The target is an HTH arsR-type domain-containing protein from Bacillota.

Target sequence: MLEGVKIEALSRLFKVFGEPTRIKILWALNVHELCVLDICEVLDMTKSAVSHQLSTLKEAKLVKSRREGKEVYYSLDDEHVKEIFETGIVHVSHRCREGEKE

Starting nanobody sequence (both chains are numbered sequentially): EVQLVESGGGLVQAGGSLRLFCAASGFTVSSAVIAWLRQAPGKRREWVALINIEGNLLYADSVKDRFTISRDNAKNTVSLQMNSLKPEDTAIYFCARVDRGRVDLWGQGTQVTVSS

This is the structural model for those sequences.
């Protein structure tokens, strides 16, 4: 049986993970490391909206950042985050193929 | 010598299609992150599409569902199929190798002009 503290932490993790806009950001960062402006271009979002989402994701330890020169680059926090995301993609891809319409 | 060479640009009418090609020499495209970027006059260079080493794809929202990036490991090339072209797609298109969010190798660029 999982401890209550671990249950709460896991629940919070998936709630942050499971928001559609954050999923789009996580997918982009799963494909490649990006700065804020690049994320804005990929997702057609404002800088303030992207920064807000990145702050939430960073607080939840789903993304990390590094500075290089004048730019701040974001990526998935660790290999576990990447694995969770990729497993979820594989799962939904099976369902999409089985039930996919033209 | 390590380089990227683009081809396939040209003039096309709105609604038409073009396929751009990017040939790599001095390295293997399957071992690199390759992107297409474009620059319209007076605008900053923006990325268009990216394929990572694992083969996962990323598209700018403005070209999603109209452009397709693909990799041909046998020919050591990356291509960009551009469908339903709009005048707004007019730009110089560059093939690039990307490392840790930054371009470390640029092609010379190929002009794409979409007339209305």

All structures and binding effects described here, however plausible, are computed rather than measured.

The first candidate changes Tyr59 to Val in the binder's CDR2, where the tyrosine only grazes target Val42. This variant is predicted to be a stronger binder than the starting design. Valine makes the same marginal contact, but binder Glu46 now rests against target Glu41, and binder Asp61 is no longer close to the like charge of target Asp44. The benefit may therefore be indirect. This candidate becomes the template, the best design so far, on which further mutations are made.

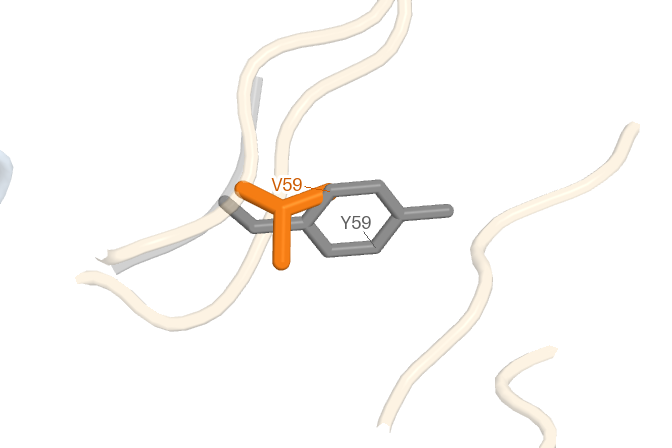
Tyr59 to Val, with the old side chain in gray and the new one in orange; target residues, blue in these close-ups, are too distant to be drawn here. These views use one predicted model apiece and draw its polar contacts as dashes; the description keeps to bonds found in a majority of the models.

The next candidate combines Asn52 to Glu in CDR2 with Gly101 to Leu in CDR3. Asn52 lies against target Val31 and hydrogen-bonds to its backbone, while the backbone of Gly101 bonds to target His32. The predicted effect on binding is strongly unfavorable, and no reliable complex emerges. Glutamate cannot donate a hydrogen bond as asparagine does, and leucine may crowd the CDR3 backbone, but the two effects cannot be separated.

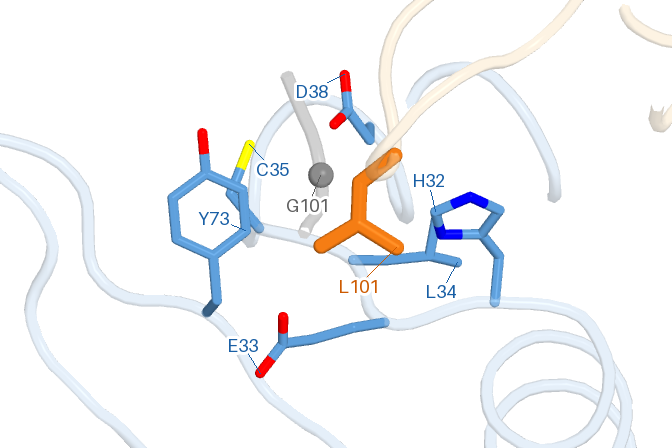
Gly101 to Leu, near target His32, Glu33, Leu34 and Tyr73.

Leu58 to Ile alters a CDR2 side chain that nestles against target Ala28, Val31 and Val42. Benchmarked against the template, the variant ranks far lower for predicted binding. Isoleucine reaches the same three residues, although binder Glu46 loses touch with target Glu41. Branching nearer the backbone may fit this hydrophobic patch poorly, but the contacts do not explain so large a loss.

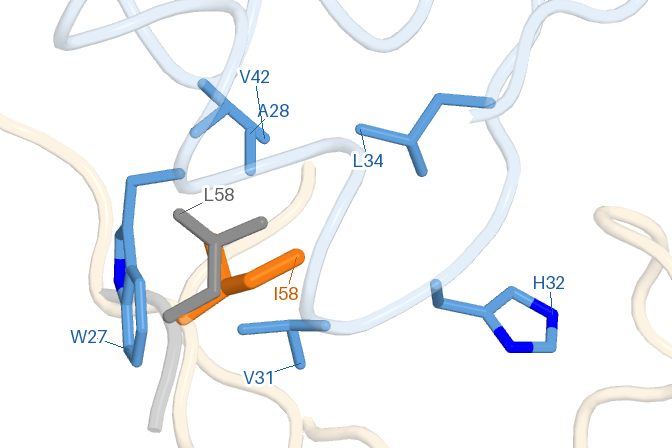
Leu58 to Ile, among target Trp27, Ala28, Val31 and Val42.

Asn52 to Leu replaces the amide that bonds to the backbone of target Val31. Predicted affinity is greatly diminished, and the binder has no dependable placement. Leucine is similar in size but cannot hydrogen-bond through its side chain, which suggests that nonpolar contact alone is insufficient here. The template keeps Asn52.

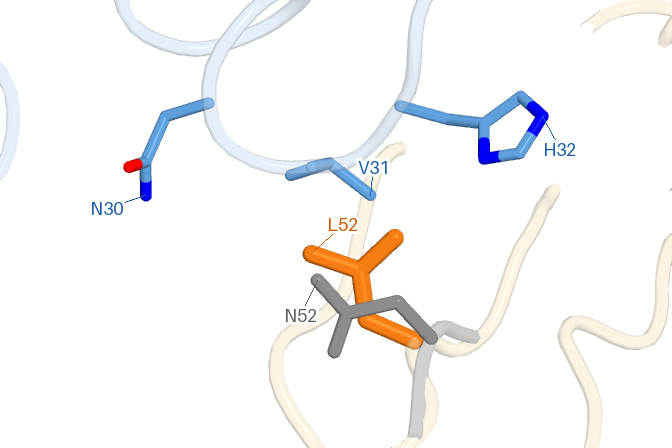
Asn52 to Leu, overlaid on the template's pose beside target Asn30, Val31 and His32.

Leu58 to Asp is paired with Arg102 to Tyr in CDR3. The leucine covers target Ala28, Val31 and Val42, and the arginine lies against target Tyr73 and hydrogen-bonds to it. This variant is expected to bind far more weakly than the template, and its docking is uncertain. Burying a carboxylate against nonpolar residues is probably costly, though the loss of arginine may also contribute.

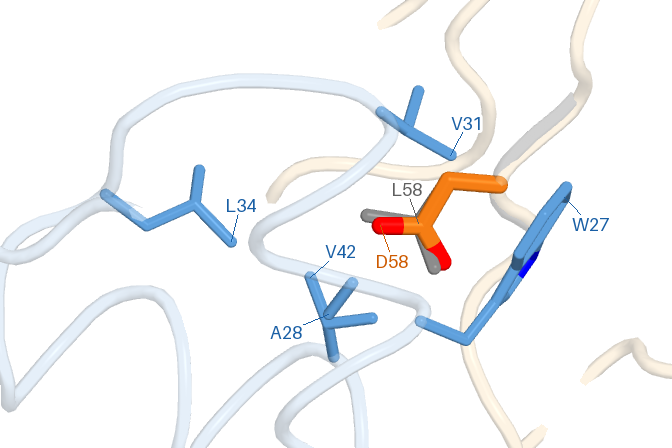
Leu58 to Asp, overlaid on the template's pose near target Ala28, Val31 and Val42.

Another candidate carries Leu57 to Met in CDR2 and Gly101 to Asn. Both original residues form backbone hydrogen bonds, Leu57 with target Trp27 and Gly101 with target His32. The computed call is unfavorable. Both bonds disappear: Met57 merely brushes target Trp27 and Val31, and Asn101 leans on target Tyr73. The binder's framework gains contacts with target Glu41 through Ala60 and Asp61, but loses the Arg44 salt bridge to that residue and the Trp47 hydrogen bond to target Asp38. The new contacts apparently fail to compensate, and neither mutation is kept.

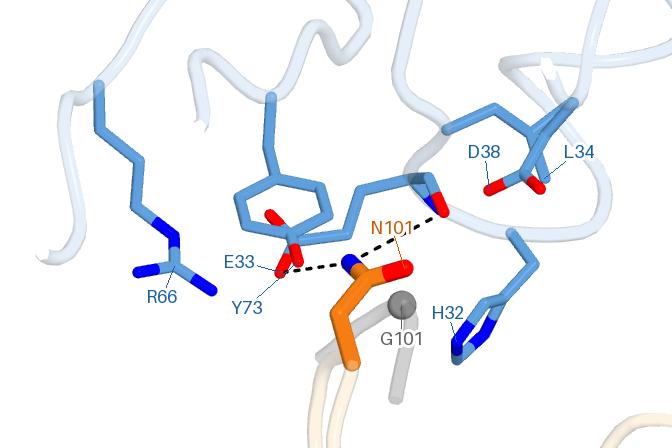
Gly101 to Asn, near target His32, Arg66 and Tyr73.

Leu57 to Arg is tested alone, at the position whose backbone bonds to target Trp27. The variant ranks above the template for predicted binding. The backbone bond persists, and the arginine adds no contact of its own. Elsewhere, binder Arg100 gains a salt bridge with target Glu68, while binder Arg44 loses its bridge to target Glu41, and binder Leu50 and Val98 ease away from target His32. A polar side chain may suit this position better than leucine, although the contacts offer no clear explanation. This candidate becomes the template.

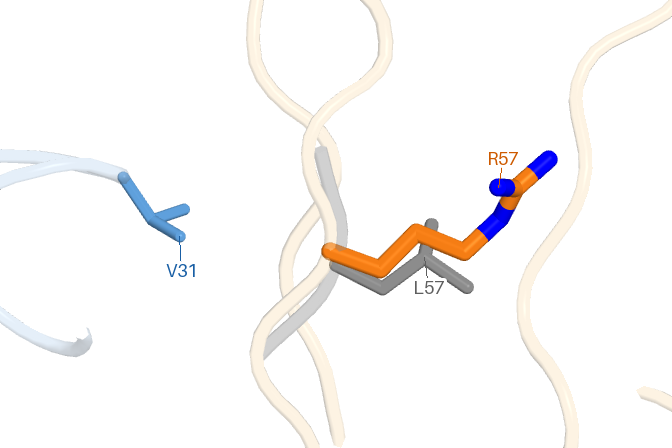
Leu57 to Arg, beside target Val31.

Arg57 to Pro is combined with Val59 to Tyr, a return to the starting residue. Arg57 bonds to target Trp27 through its backbone, and Val59 scarcely reaches target Val42. Modelled affinity falls far below the template's, with no credible binding mode. Proline may constrain CDR2, and tyrosine undoes an earlier gain, but their shares of the loss are unknown.

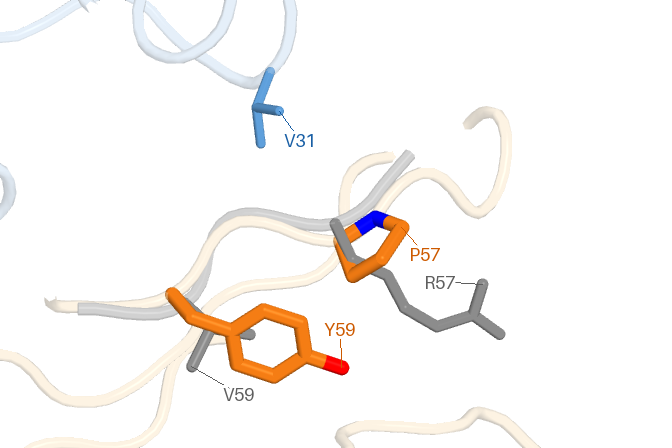
Arg57 to Pro and Val59 to Tyr, overlaid on the template's pose with target Val31.

Leu50 to Glu in CDR2 accompanies Arg57 to Met. Leu50 lightly contacts target Val31 and His32, and Arg57 holds the backbone bond to target Trp27. The variant is predicted to be a much weaker binder and adopts no well-defined pose. A charge at position 50 may be poorly solvated at the interface, although methionine at 57 could also be responsible.

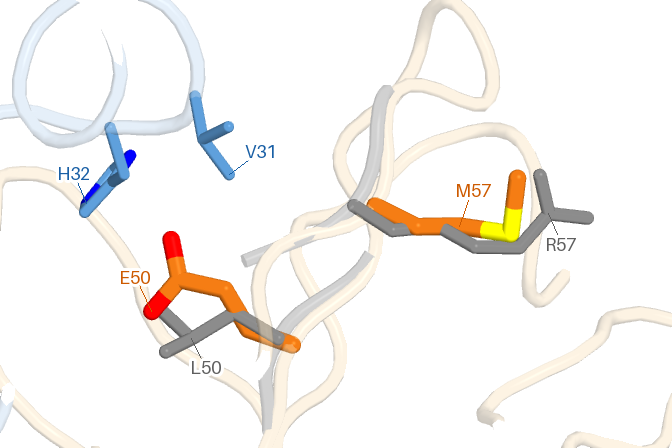
Leu50 to Glu and Arg57 to Met, overlaid on the template's pose near target Val31 and His32.

Arg102 to Tyr is now examined alone. In the current template, the arginine forms a salt bridge with target Glu68 and lies against target Tyr73. The predicted effect is strongly unfavorable, and the complex cannot be modelled with confidence. A neutral, rigid ring cannot replace the ion pair, so this part of the target's strands appears to favor a flexible cation. Arg102 stays in the template.

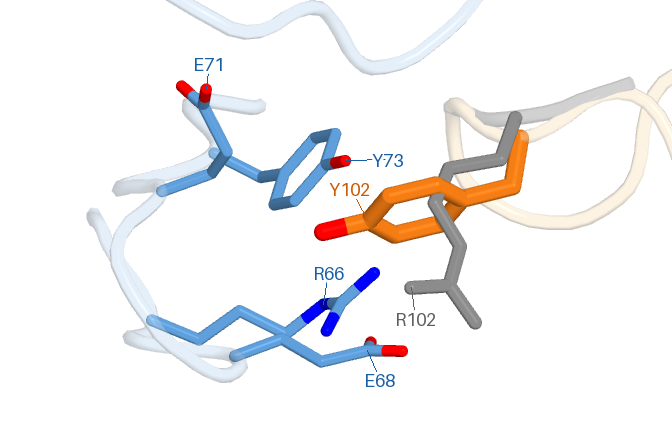
Arg102 to Tyr, overlaid on the template's pose near target Arg66, Glu68 and Tyr73.

The following candidate joins Asn52 to Ile with Arg100 to Asn in CDR3. Asn52 here bonds to the backbones of target Asn30 and Val31. Arg100 makes backbone hydrogen bonds with target His32 and Arg66, rests against Arg66 despite their like charges, and pairs with target Glu68. The variant ranks far below the template for predicted binding and lacks a trustworthy pose. Losing either the amide at 52 or the long cation at 100 could account for this.

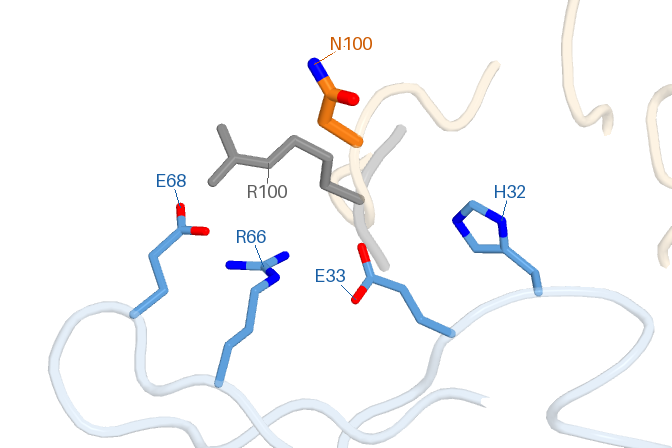
Arg100 to Asn, overlaid on the template's pose near target His32, Arg66 and Glu68.

Ile53 to Pro in CDR2 is tested with Arg102 to Lys. Ile53 has no consistent target contact, whereas Arg102 engages target Glu68 and Tyr73. Predicted affinity improves over the template. Lysine preserves both the salt bridge and the contact with the ring, and Pro53 likewise makes no steady contact. Binder Val98 returns to target His32, while binder Arg100 gives up its bridge to target Glu68. Proline may stiffen CDR2, or lysine may fit better, but neither can be credited alone. Both mutations enter the template.

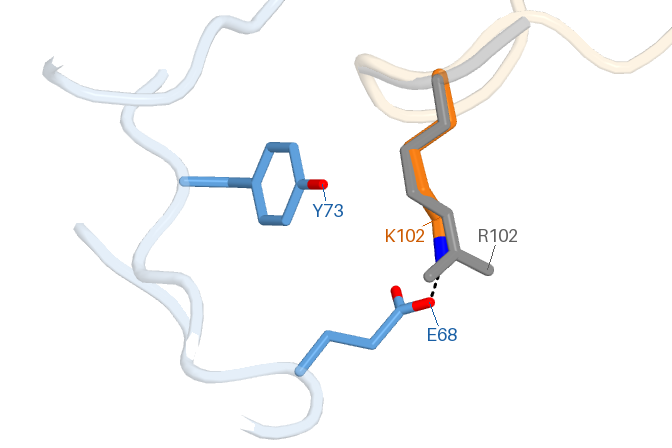
Arg102 to Lys, with target Glu68 and Tyr73.

Asn52 to Ser is paired with Arg57 to Pro. The asparagine bonds to the backbones of target Asn30 and Val31, and the backbone of the arginine bonds to target Trp27. This variant is expected to bind far more weakly than the template. Pro57 retains the backbone bond and also lies against target Trp27, whereas Ser52 touches target Val31 but forms neither hydrogen bond. Serine is probably too short to replace the amide, though a cost from proline is not excluded.

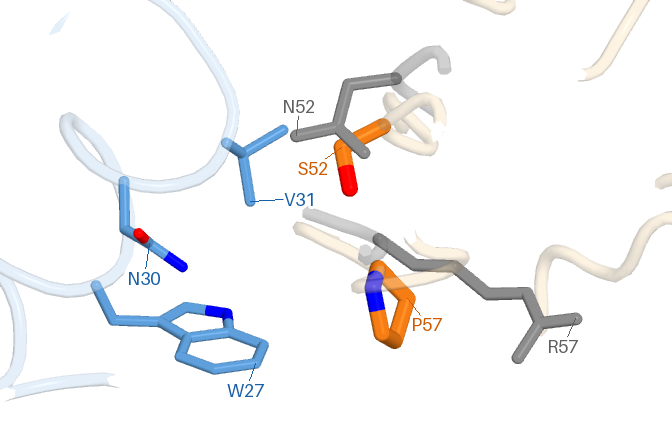
Asn52 to Ser and Arg57 to Pro, near target Trp27, Asn30 and Val31.

Arg57 to Thr places a small, neutral side chain at the position that bonds to target Trp27. The computed effect on binding is essentially neutral. The backbone bond survives, although binder Val98 loses contact with target His32. Arginine's charge and length therefore seem dispensable, as expected of a residue that interacts through its main chain. The template retains Arg57.

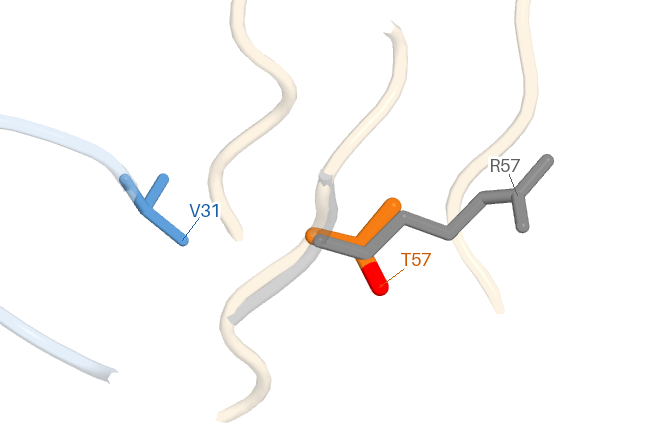
Arg57 to Thr, beside target Val31.

Leu50 to Gln is combined with Asn52 to Ile. Leu50 skims target Val31 and His32, and Asn52 bonds to the target backbone at Asn30 and Val31. Against the template, the variant ranks far lower for predicted binding, with no settled pose. The missing hydrogen bonds at 52 are a likely cause, in line with the leucine substitution there, so the effect of Gln50 remains unresolved.

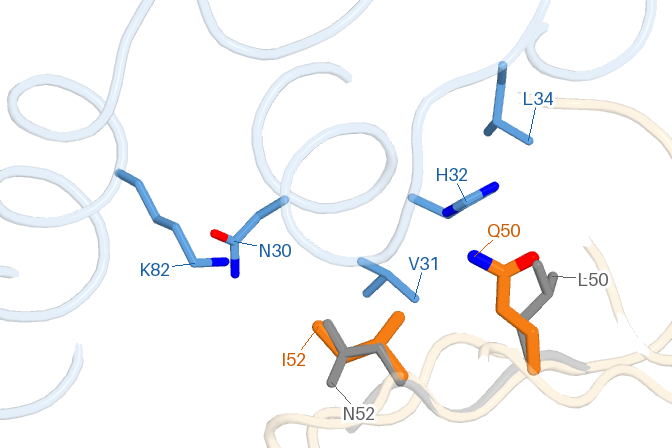
Asn52 to Ile and Leu50 to Gln, overlaid on the template's pose near target Asn30, Val31 and His32.

Asn52 to Ser is next tested with Gly101 to Arg. Asn52 engages the backbones of target Asn30 and Val31, and the Gly101 backbone bonds to target His32. Predicted affinity drops steeply, and the binder's position is unreliable. Serine presumably again falls short of the target backbone, and arginine may be hard to accommodate in place of glycine. Their separate effects are unknown.

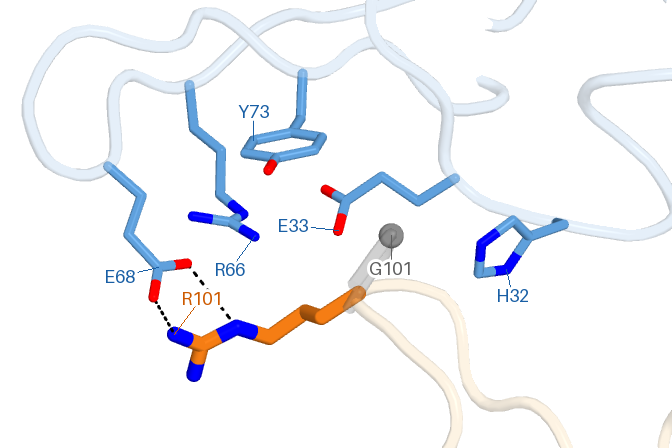
Gly101 to Arg, near target His32, Arg66, Glu68 and Tyr73.

Val33 to Asn changes a CDR1 residue that sits against target His32. The variant is predicted to be a much weaker binder than the template. Asparagine keeps that contact and adds a hydrogen bond to it, and binder Leu50 also closes on the histidine. However, binder Glu46 loses contact with target Glu41, and binder Trp47 loses its backbone bond to the same residue. The new bond may not repay the cost of desolvating an amide or of shifting the framework, and Val33 is retained.

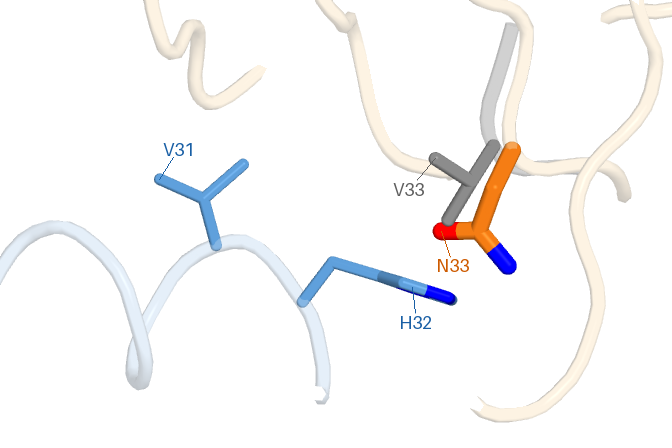
Val33 to Asn, with target Val31 and His32.

The best design overall carries Ile53 to Pro, Leu57 to Arg, Tyr59 to Val and Arg102 to Lys. It is predicted to bind far better than the starting nanobody, with a confidently modelled interface.

Final sequence: EVQLVESGGGLVQAGGSLRLFCAASGFTVSSAVIAWLRQAPGKRREWVALINPEGNRLVADSVKDRFTISRDNAKNTVSLQMNSLKPEDTAIYFCARVDRGKVDLWGQGTQVTVSS

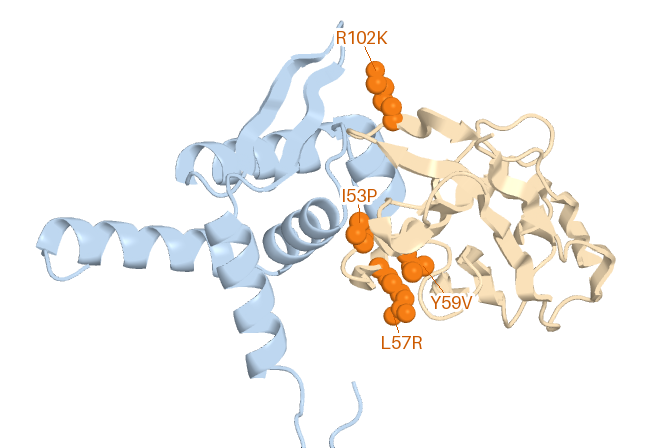
The final complex, with the target in pale blue, the binder in pale orange and the side chains that differ from the start as orange spheres.

For this target, the predictions favor a binder that hydrogen-bonds to the backbone at Asn30 and Val31 while covering the nonpolar patch of Ala28, Val31 and Val42. Asparagine at binder position 52 serves the first role and leucine at 58 the second. Target His32 is best met by a small hydrophobic residue at 33 and the CDR3 backbone at 100 and 101, while target Glu68 and Tyr73 favor a long cation, lysine or arginine, at 102. Framework Trp47 and Asp61 extend the interface across target Asp38 and Glu41 to Leu43, although neither was varied.

Position 57 binds target Trp27 through its backbone and accepts arginine or threonine about equally, and valine is preferred to tyrosine at the peripheral position 59. The predictions argue against replacing Asn52, and against isoleucine at 58, tyrosine at 102 or asparagine at 33. Keeping Leu50, Arg100 and Gly101 and avoiding proline at 57 also seem prudent, though that evidence comes only from paired mutations.